Engineer: The target is the ATP synthase epsilon chain from Peptoniphilus: MITLRLVTPQGDGFTEEVEKIILRGIEGDLMLMQGTAPLVTPLAYGAIRIFQDGAARTGAIHGGYVSMKSDVATVATDAFEWIEDIDVERARAAKDRAETYLRDNADETKAEIDKAKLALLRATNRLNVVDKR

The starting minibinder is: MVLKLALKMMIRYAKRAKKVAKKNPKNKKAQKLAKKVIRAAEKIEDIPSSDGVESEEEEDKLIEIVLVLLLKLQRLLRRYEDD

A model of the two together, with the target as the first chain:
């Protein structure tokens, strides 16, 4: 068993005892379980799979960092969503809006383009995590 | 010591943010964030290692704070670093 502490900059999150987790680091997938060596590493956009009570539950991670210390996994991410809580229609609409904005506004400032690219990344991640299940 | 590793990473990112701010002297957000993060890291690093359960829980909470600051630095660097 390990302790999973998940936090966001808004201060929400949860703490649970789990068997193991699998999440996407920037260099590939990571499995964290009892006895995993200490680490701190950045996370990509992707899924987190949480194994508890002999079953797996999936959520969406939007970048971030994970640390492992004394069987405590700490995950900090911009946002977290359980897959069953993802509003697919809203995510699809957000993706379409971001794609349209980027196509029609290529001469906007770098800051506005980056903001739209981030919105596209978040929406695409939500759809990919739901679809790949 | 995971907290010390996370603090070192946070300080490295803050120094990169300072470089971005120097190259873009009107970028006060980068300057303020880098200064705040370095000062926070120094205050946290001065906290002695603790023994017992209560001290370990405090370390775990400090790790959470440090990881959230790393998120904020990453956002800043992505927005303002060229490349």
């Amino acid at each position: 068993m390990i302790t999973l502490r998940l936090v966001t900059p808004q201060g929400d999150g949860f703490t649970e005892e789990v068997e193991k987790i699998i999440l996407r680091g920037i260099e590939g997938d990571l499995m964290l379980m009892q006895g995993t060596a200490p680490l701190v590493t950045p996370l990509a956009y992707g899924a987190i799979r949480i194994f508890q009570d002999g079953a797996a539950r999936t959520g969406a991670i939007h970048g971030g960092y994970v640390s492992m210390k004394s069987d405590v996994a700490t995950v900090a991410t911009d946002a977290f969503e359980w897959i069953e809580d993802i509003d697919v229609e809203r995510a699809r609409a957000a993706k379409d809006r971001a794609e349209t904005y980027l196509r029609d506004n290529a001469d906007e400032t770098k800051a506005e383009i980056d903001k739209a690219k981030l919105a596209l990344l978040r929406a695409t991640n939500r759809l990919n995590v739901v679809d790949k299940r | 010591m995971v907290l010390k590793l996370a603090l070192k990473m946070m300080i490295r990112y803050a120094k990169r943010a300072k470089k971005v701010a120097k190259k873009n002297p009107k970028n006060k957000k980068a300057q303020k964030l880098a200064k705040k993060v370095i000062r926070a890291a120094e205050k946290i690093e001065d906290i002695p290692s603790s023994d017992g359960v209560e001290s370990e829980e405090e370390e775990d909470k400090l790790i959470e704070i440090v990881l959230v600051l790393l998120l904020k630095l990453q956002r800043l660097l992505r927005r303002y670093e060229d490349d």

Analyst: All structures and binding effects discussed here are computed, not measured.

Engineer: Take E56D with E59A, in the binder's third helix. E56 forms a salt bridge with target K69, and E59 rests against that lysine. Where does this design land relative to the start?

Analyst: Below it, in the predictions. D56 only grazes K69, and A59 has no lasting contact. Binder M9 also leaves target Y65, while the first helix gains contacts along target P38, L39 and V40. Loosening the acidic grip on K69 may be the cost.

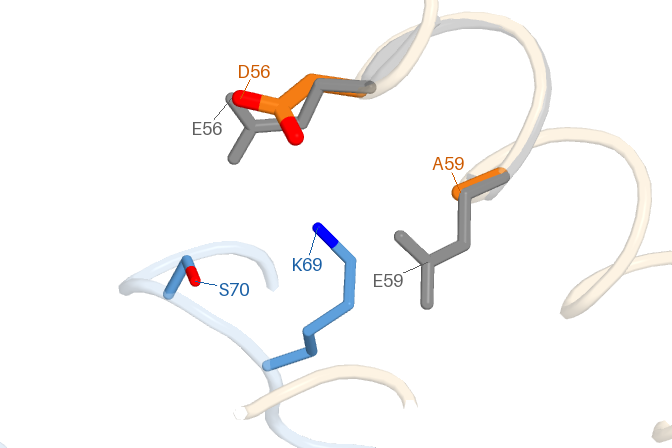
E56D and E59A near target K69 and S70, with old side chains gray, new ones orange and target residues blue. Here and below, any dashes link polar atoms that lie close in one sampled model; the text follows the consensus of the predictions, so the two can differ.

Engineer: Back on the starting design, R78 brushes target D114 and L118, and E81 brushes target K110. What happens to binding with R78S and E81Q?

Analyst: It is predicted to weaken. Neither new residue keeps hold of the target, and binder E56 loses its bridge to target K69. Even light contacts between opposite charges may be useful here.

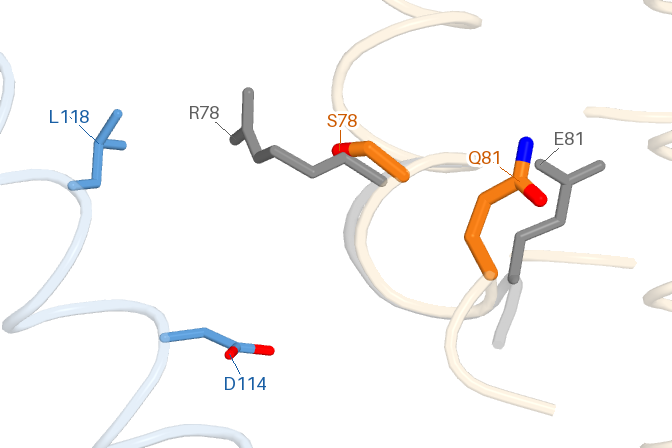
R78S and E81Q, with target D114 and L118.

Engineer: Binder L67 lies against target Y65 and T74, and binder Q74 also meets Y65. Is binding enhanced by L67W with Q74T?

Analyst: No, predicted binding is greatly diminished, and no reliable placement emerges. Tryptophan might be too bulky against the target's strands, but its effect can't be separated from shortening residue 74.

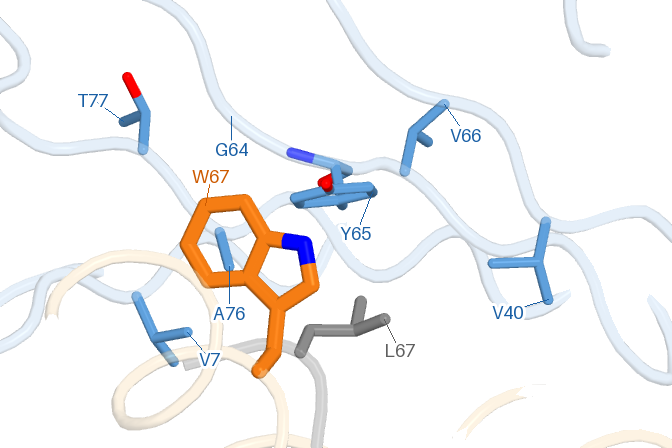
L67W laid onto the earlier design's pose, near target V7, V40, Y65 and A76.

Engineer: R39, in the binder's second helix, has no stable target contact, while E56 bridges to target K69. What is your verdict on R39K with E56D: a help, a hindrance or neither?

Analyst: A help, by the predictions, so this becomes the running best. K39 makes no lasting contact either, and D56 only skims K69, so these contacts don't explain the gain. E56D also appeared in the losing design with E59A, which casts suspicion on that alanine without proving it responsible.

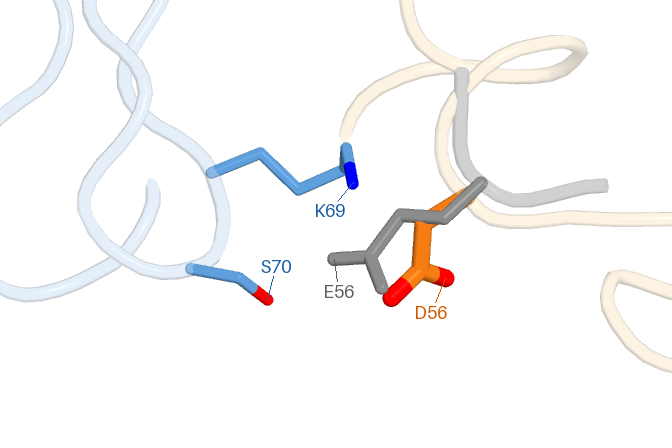
E56D beside target K69 and S70.

Engineer: Binder D60 pairs with target K69, and L71 nestles among target P9, G64, A76 and T77. Relative to the running best, would D60E with L71Q be expected to raise or lower binding?

Analyst: Lower it sharply, most likely. The binder can't be placed with confidence. D60E keeps its charge, so a polar amide in leucine's largely nonpolar niche is the likelier cause, though neither replacement is tested alone.

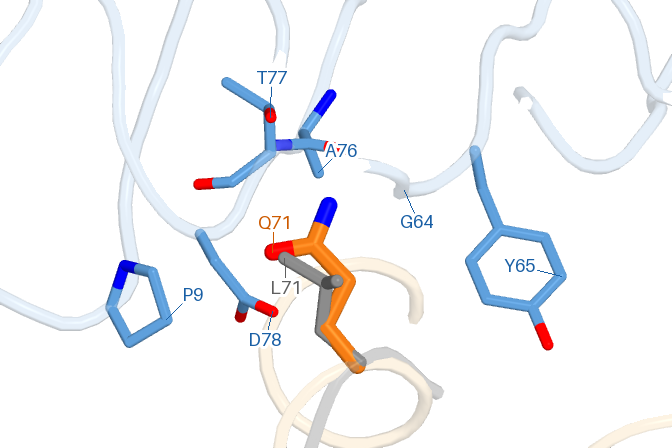
L71Q laid onto the earlier design's pose, among target P9, G64, A76 and T77.

Engineer: In the running best, Q74 hydrogen-bonds to target Y65, and R78 lies along target L118 and bridges to D114. Where does Q74M with R78V land?

Analyst: Far below the running best, as modelled. M74 still touches Y65 but lacks the hydrogen bond, and V78 loses touch with the target. Binder Y13 also loses its hydrogen bond to Y65. These sites appear to need polar interactions that hydrophobic side chains can't supply.

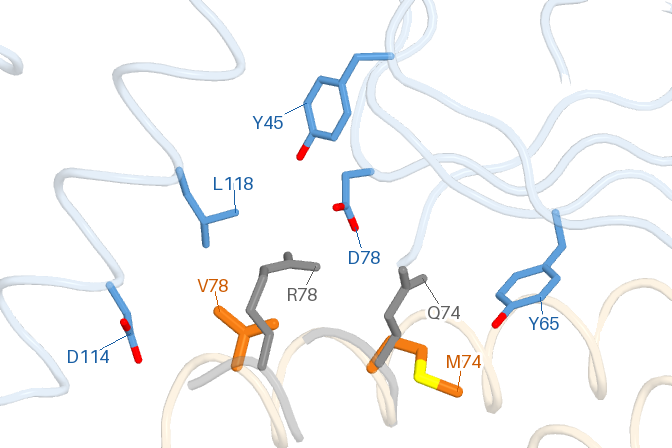
R78V and Q74M, with target Y65, D114 and L118.

Engineer: Binder Y13 makes that bond to target Y65 from the first helix, while R79 touches target A111 and pairs with D114. What happens if we go with Y13V and R79D?

Analyst: Computed binding gets much weaker. Neither new residue engages the target, and binder R78 lets go of D114 too. Aspartate probably repels that acidic residue, and valine has no hydroxyl to offer Y65.

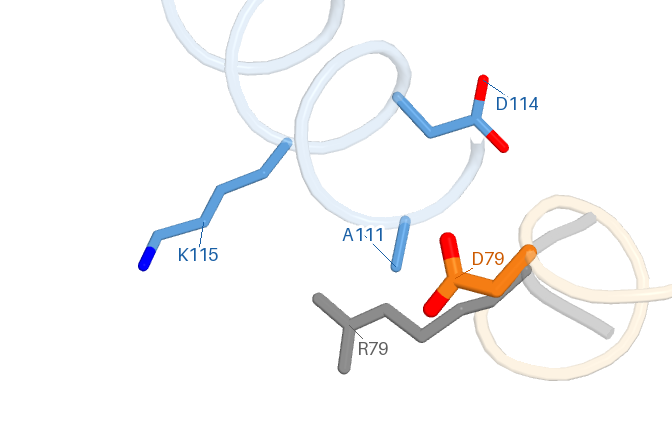
R79D near target A111, D114 and K115.

Engineer: Binder M9 sits against target V40 and Y65, and I63 against target K69. Do M9W and I63D enhance binding?

Analyst: No, it is predicted to fall steeply. Yet W9 hydrogen-bonds to the V40 backbone and meets target T41, P42 and Y65, while D63 bridges to K69. Meanwhile, binder V2 loses target P38 and K69, and binder L67 loses Y65. The new bonds may come at the expense of more valuable packing.

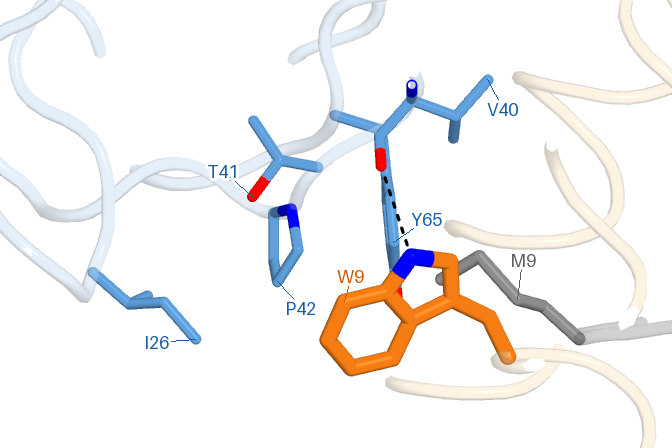
M9W among target V40, T41, P42 and Y65.

Engineer: Binder L5 just reaches target V40, and L70 leans on target Y65. Are L5R and L70M together a help, a hindrance or neither?

Analyst: A predicted hindrance. R5 only grazes target P38 and L39, and M70 keeps the Y65 contact. Farther away, binder R78 loses target D114 and R79 loses target A111. Those losses may matter, though the local contacts don't show why they occur.

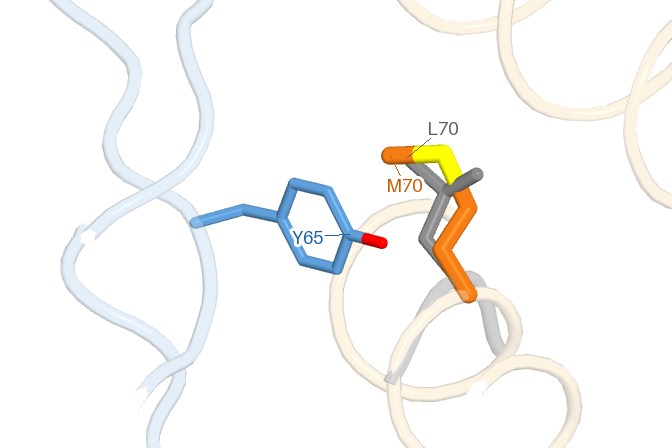
L70M beside target Y65.

Engineer: Binder L71 occupies the niche by target P9 and A76, and E81, in the binder's tail, has a backbone hydrogen bond with target K110. Would L71F with E81R raise or lower binding?

Analyst: It is expected to lower it greatly, with no dependable bound arrangement. The rigid ring may not fit the niche, and arginine puts positive charge near K110. Either could be responsible.

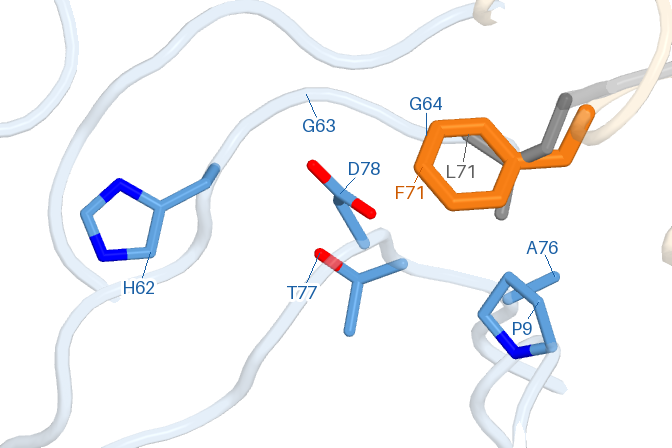
L71F with target P9, G64, A76 and T77.

Engineer: Consider L71H in that same niche, together with Y80Q. Binder Y80 lightly touches target K110 and A111. Where does this design land?

Analyst: Far below the running best in predicted binding. The binder docks differently, with H71 lying against target R5 and hydrogen-bonding to it, and Q80 making no lasting contact. Polar histidine plausibly fails to anchor the helix where leucine does.

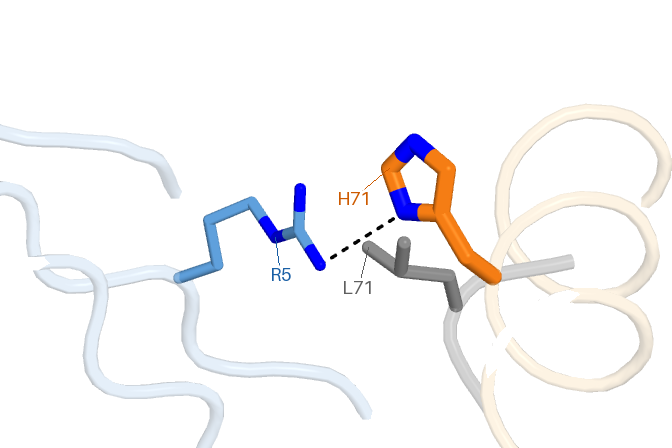
L71H near target R5, with the old binder laid onto the new pose.

Engineer: Binder E64 bridges to target R5 and touches V7, while M9 covers target V40 and Y65. What happens to binding with M9H and E64Y?

Analyst: It is modelled as much weaker, and the binder's position becomes uncertain. Tyrosine removes the charge that complements R5, and histidine is more polar and less pliable than methionine, so both could contribute.

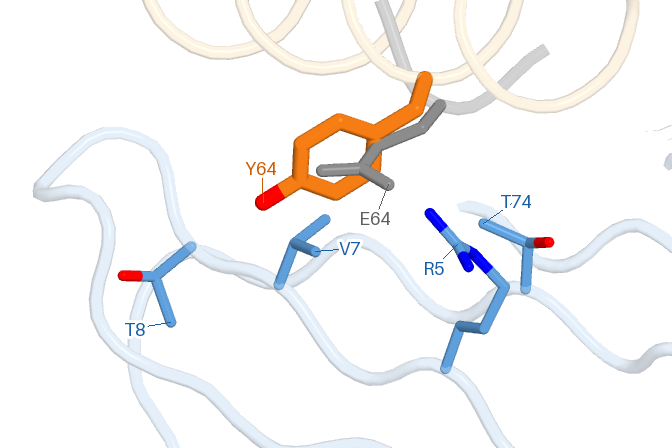
E64Y laid onto the earlier design's pose, near target R5, V7, T8 and T74.

Engineer: Binder D56 has only glancing contact with target K69, as Y80 does with target K110 and A111. Is binding enhanced by D56L with Y80L?

Analyst: No, it is heavily diminished in the predictions, with no trustworthy placement. Such faint contacts don't explain so large a drop, although losing an acid near K69 might play a part.

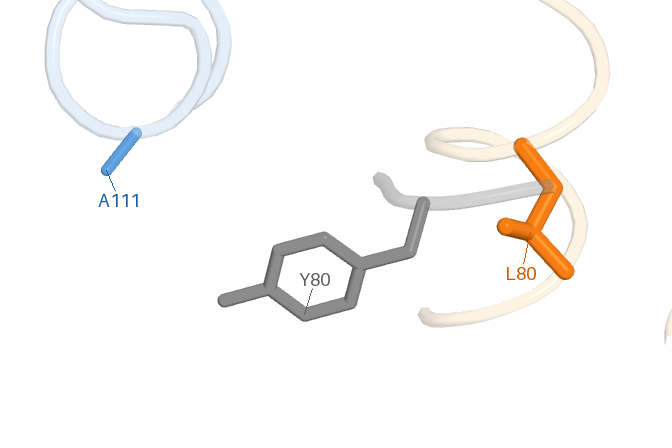
Y80L beside target A111.

Engineer: Binder R75 forms a salt bridge with target D78, and L5 skims target V40. What is your verdict on L5Q with R75L?

Analyst: A help to predicted binding, and it becomes the running best. Q5 settles against V40, while L75 gives up the bridge and brushes target D114 and L118. Binder E59 gains a bridge to target K69, D60 reaches target V72, and R79 reaches target K115, though Y13 loses its bond to target Y65. Better overall seating may outweigh the lost bonds, but neither replacement can take the credit alone.

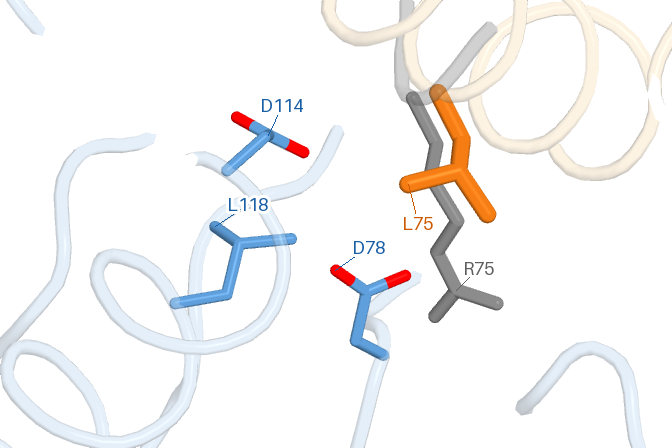
R75L with target D78, D114 and L118.

Engineer: Binder L70 and L71 now both touch target Y65, with L71 still in its niche. Would L70M with L71V be expected to raise or lower binding?

Analyst: Lower it by a lot, most likely. M70 holds on to Y65. V71 meets target P9, A76, T77 and D78 but misses G64 and Y65. The first helix's contacts shift too, with binder V2 losing target P38, V40 and K69. Valine may be too short, though L70M also featured in an earlier losing design.

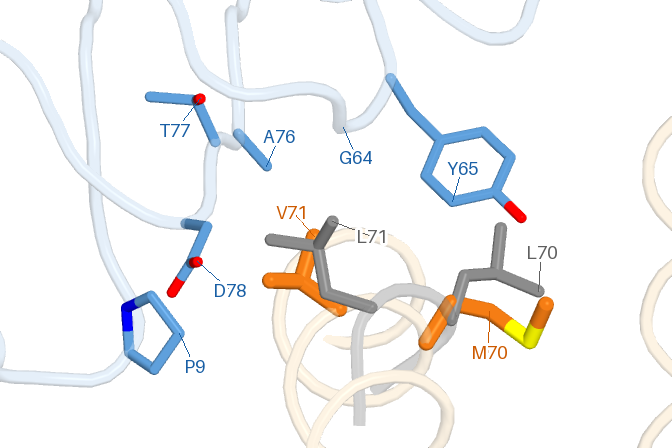
L71V and L70M, with target P9, G64, Y65 and A76.

Engineer: Binder Y13 now only grazes target Y65, while Q74 hydrogen-bonds to it. Where does Y13L with Q74D land relative to the running best?

Analyst: Far below it, as computed. D74 keeps the hydrogen bond, and L13 has no stable contact. Despite gains elsewhere, including a bridge from binder D56 to target K69, binder V68 loses target P9, L71 loses target G64, and D60 loses target V72. The shorter, charged aspartate may preserve its bond only by unsettling the helix's fit.

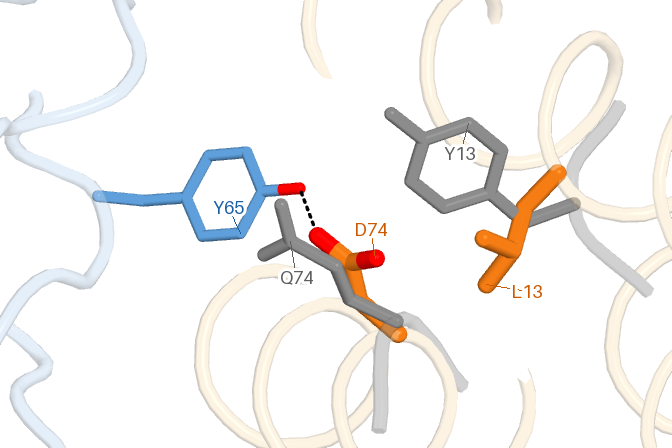
Q74D and Y13L beside target Y65.

Engineer: Which design comes out best overall?

Analyst: The one carrying R39K, E56D, L5Q and R75L. It is predicted to bind far better than the start, with a confidently modelled interface: MVLKQALKMMIRYAKRAKKVAKKNPKNKKAQKLAKKVIKAAEKIEDIPSSDGVESDEEEDKLIEIVLVLLLKLQLLLRRYEDD

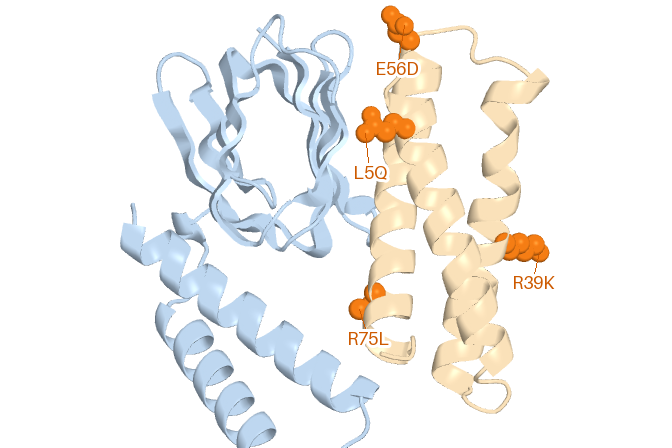
The final complex, with the target pale blue, the binder pale orange and side chains that differ from the start as orange spheres.

Engineer: So what does this target want from a binder?

Analyst: The predictions favor a hydrophobic third-helix face, with I63, L67, V68, L70 and L71 against the target's strands and P9, supported by binder V2, Q5 and M9 at target V40. Leucine looks best at 71, since designs with glutamine, phenylalanine, histidine or valine there all fare far worse.

Around that core, they favor complementary polar groups: binder E59 and D60 for target K69, E64 for target R5, neutral Q74 for target Y65, R78 and R79 for target D114, and an acidic tail for target K110. The bridge to target D78 appears dispensable.

They argue against bulky rings at binder positions 9, 67 and 71, stripping those complementary charges, and trading core packing for new polar bonds. Because the replacements all come in pairs, each single-position preference remains an inference.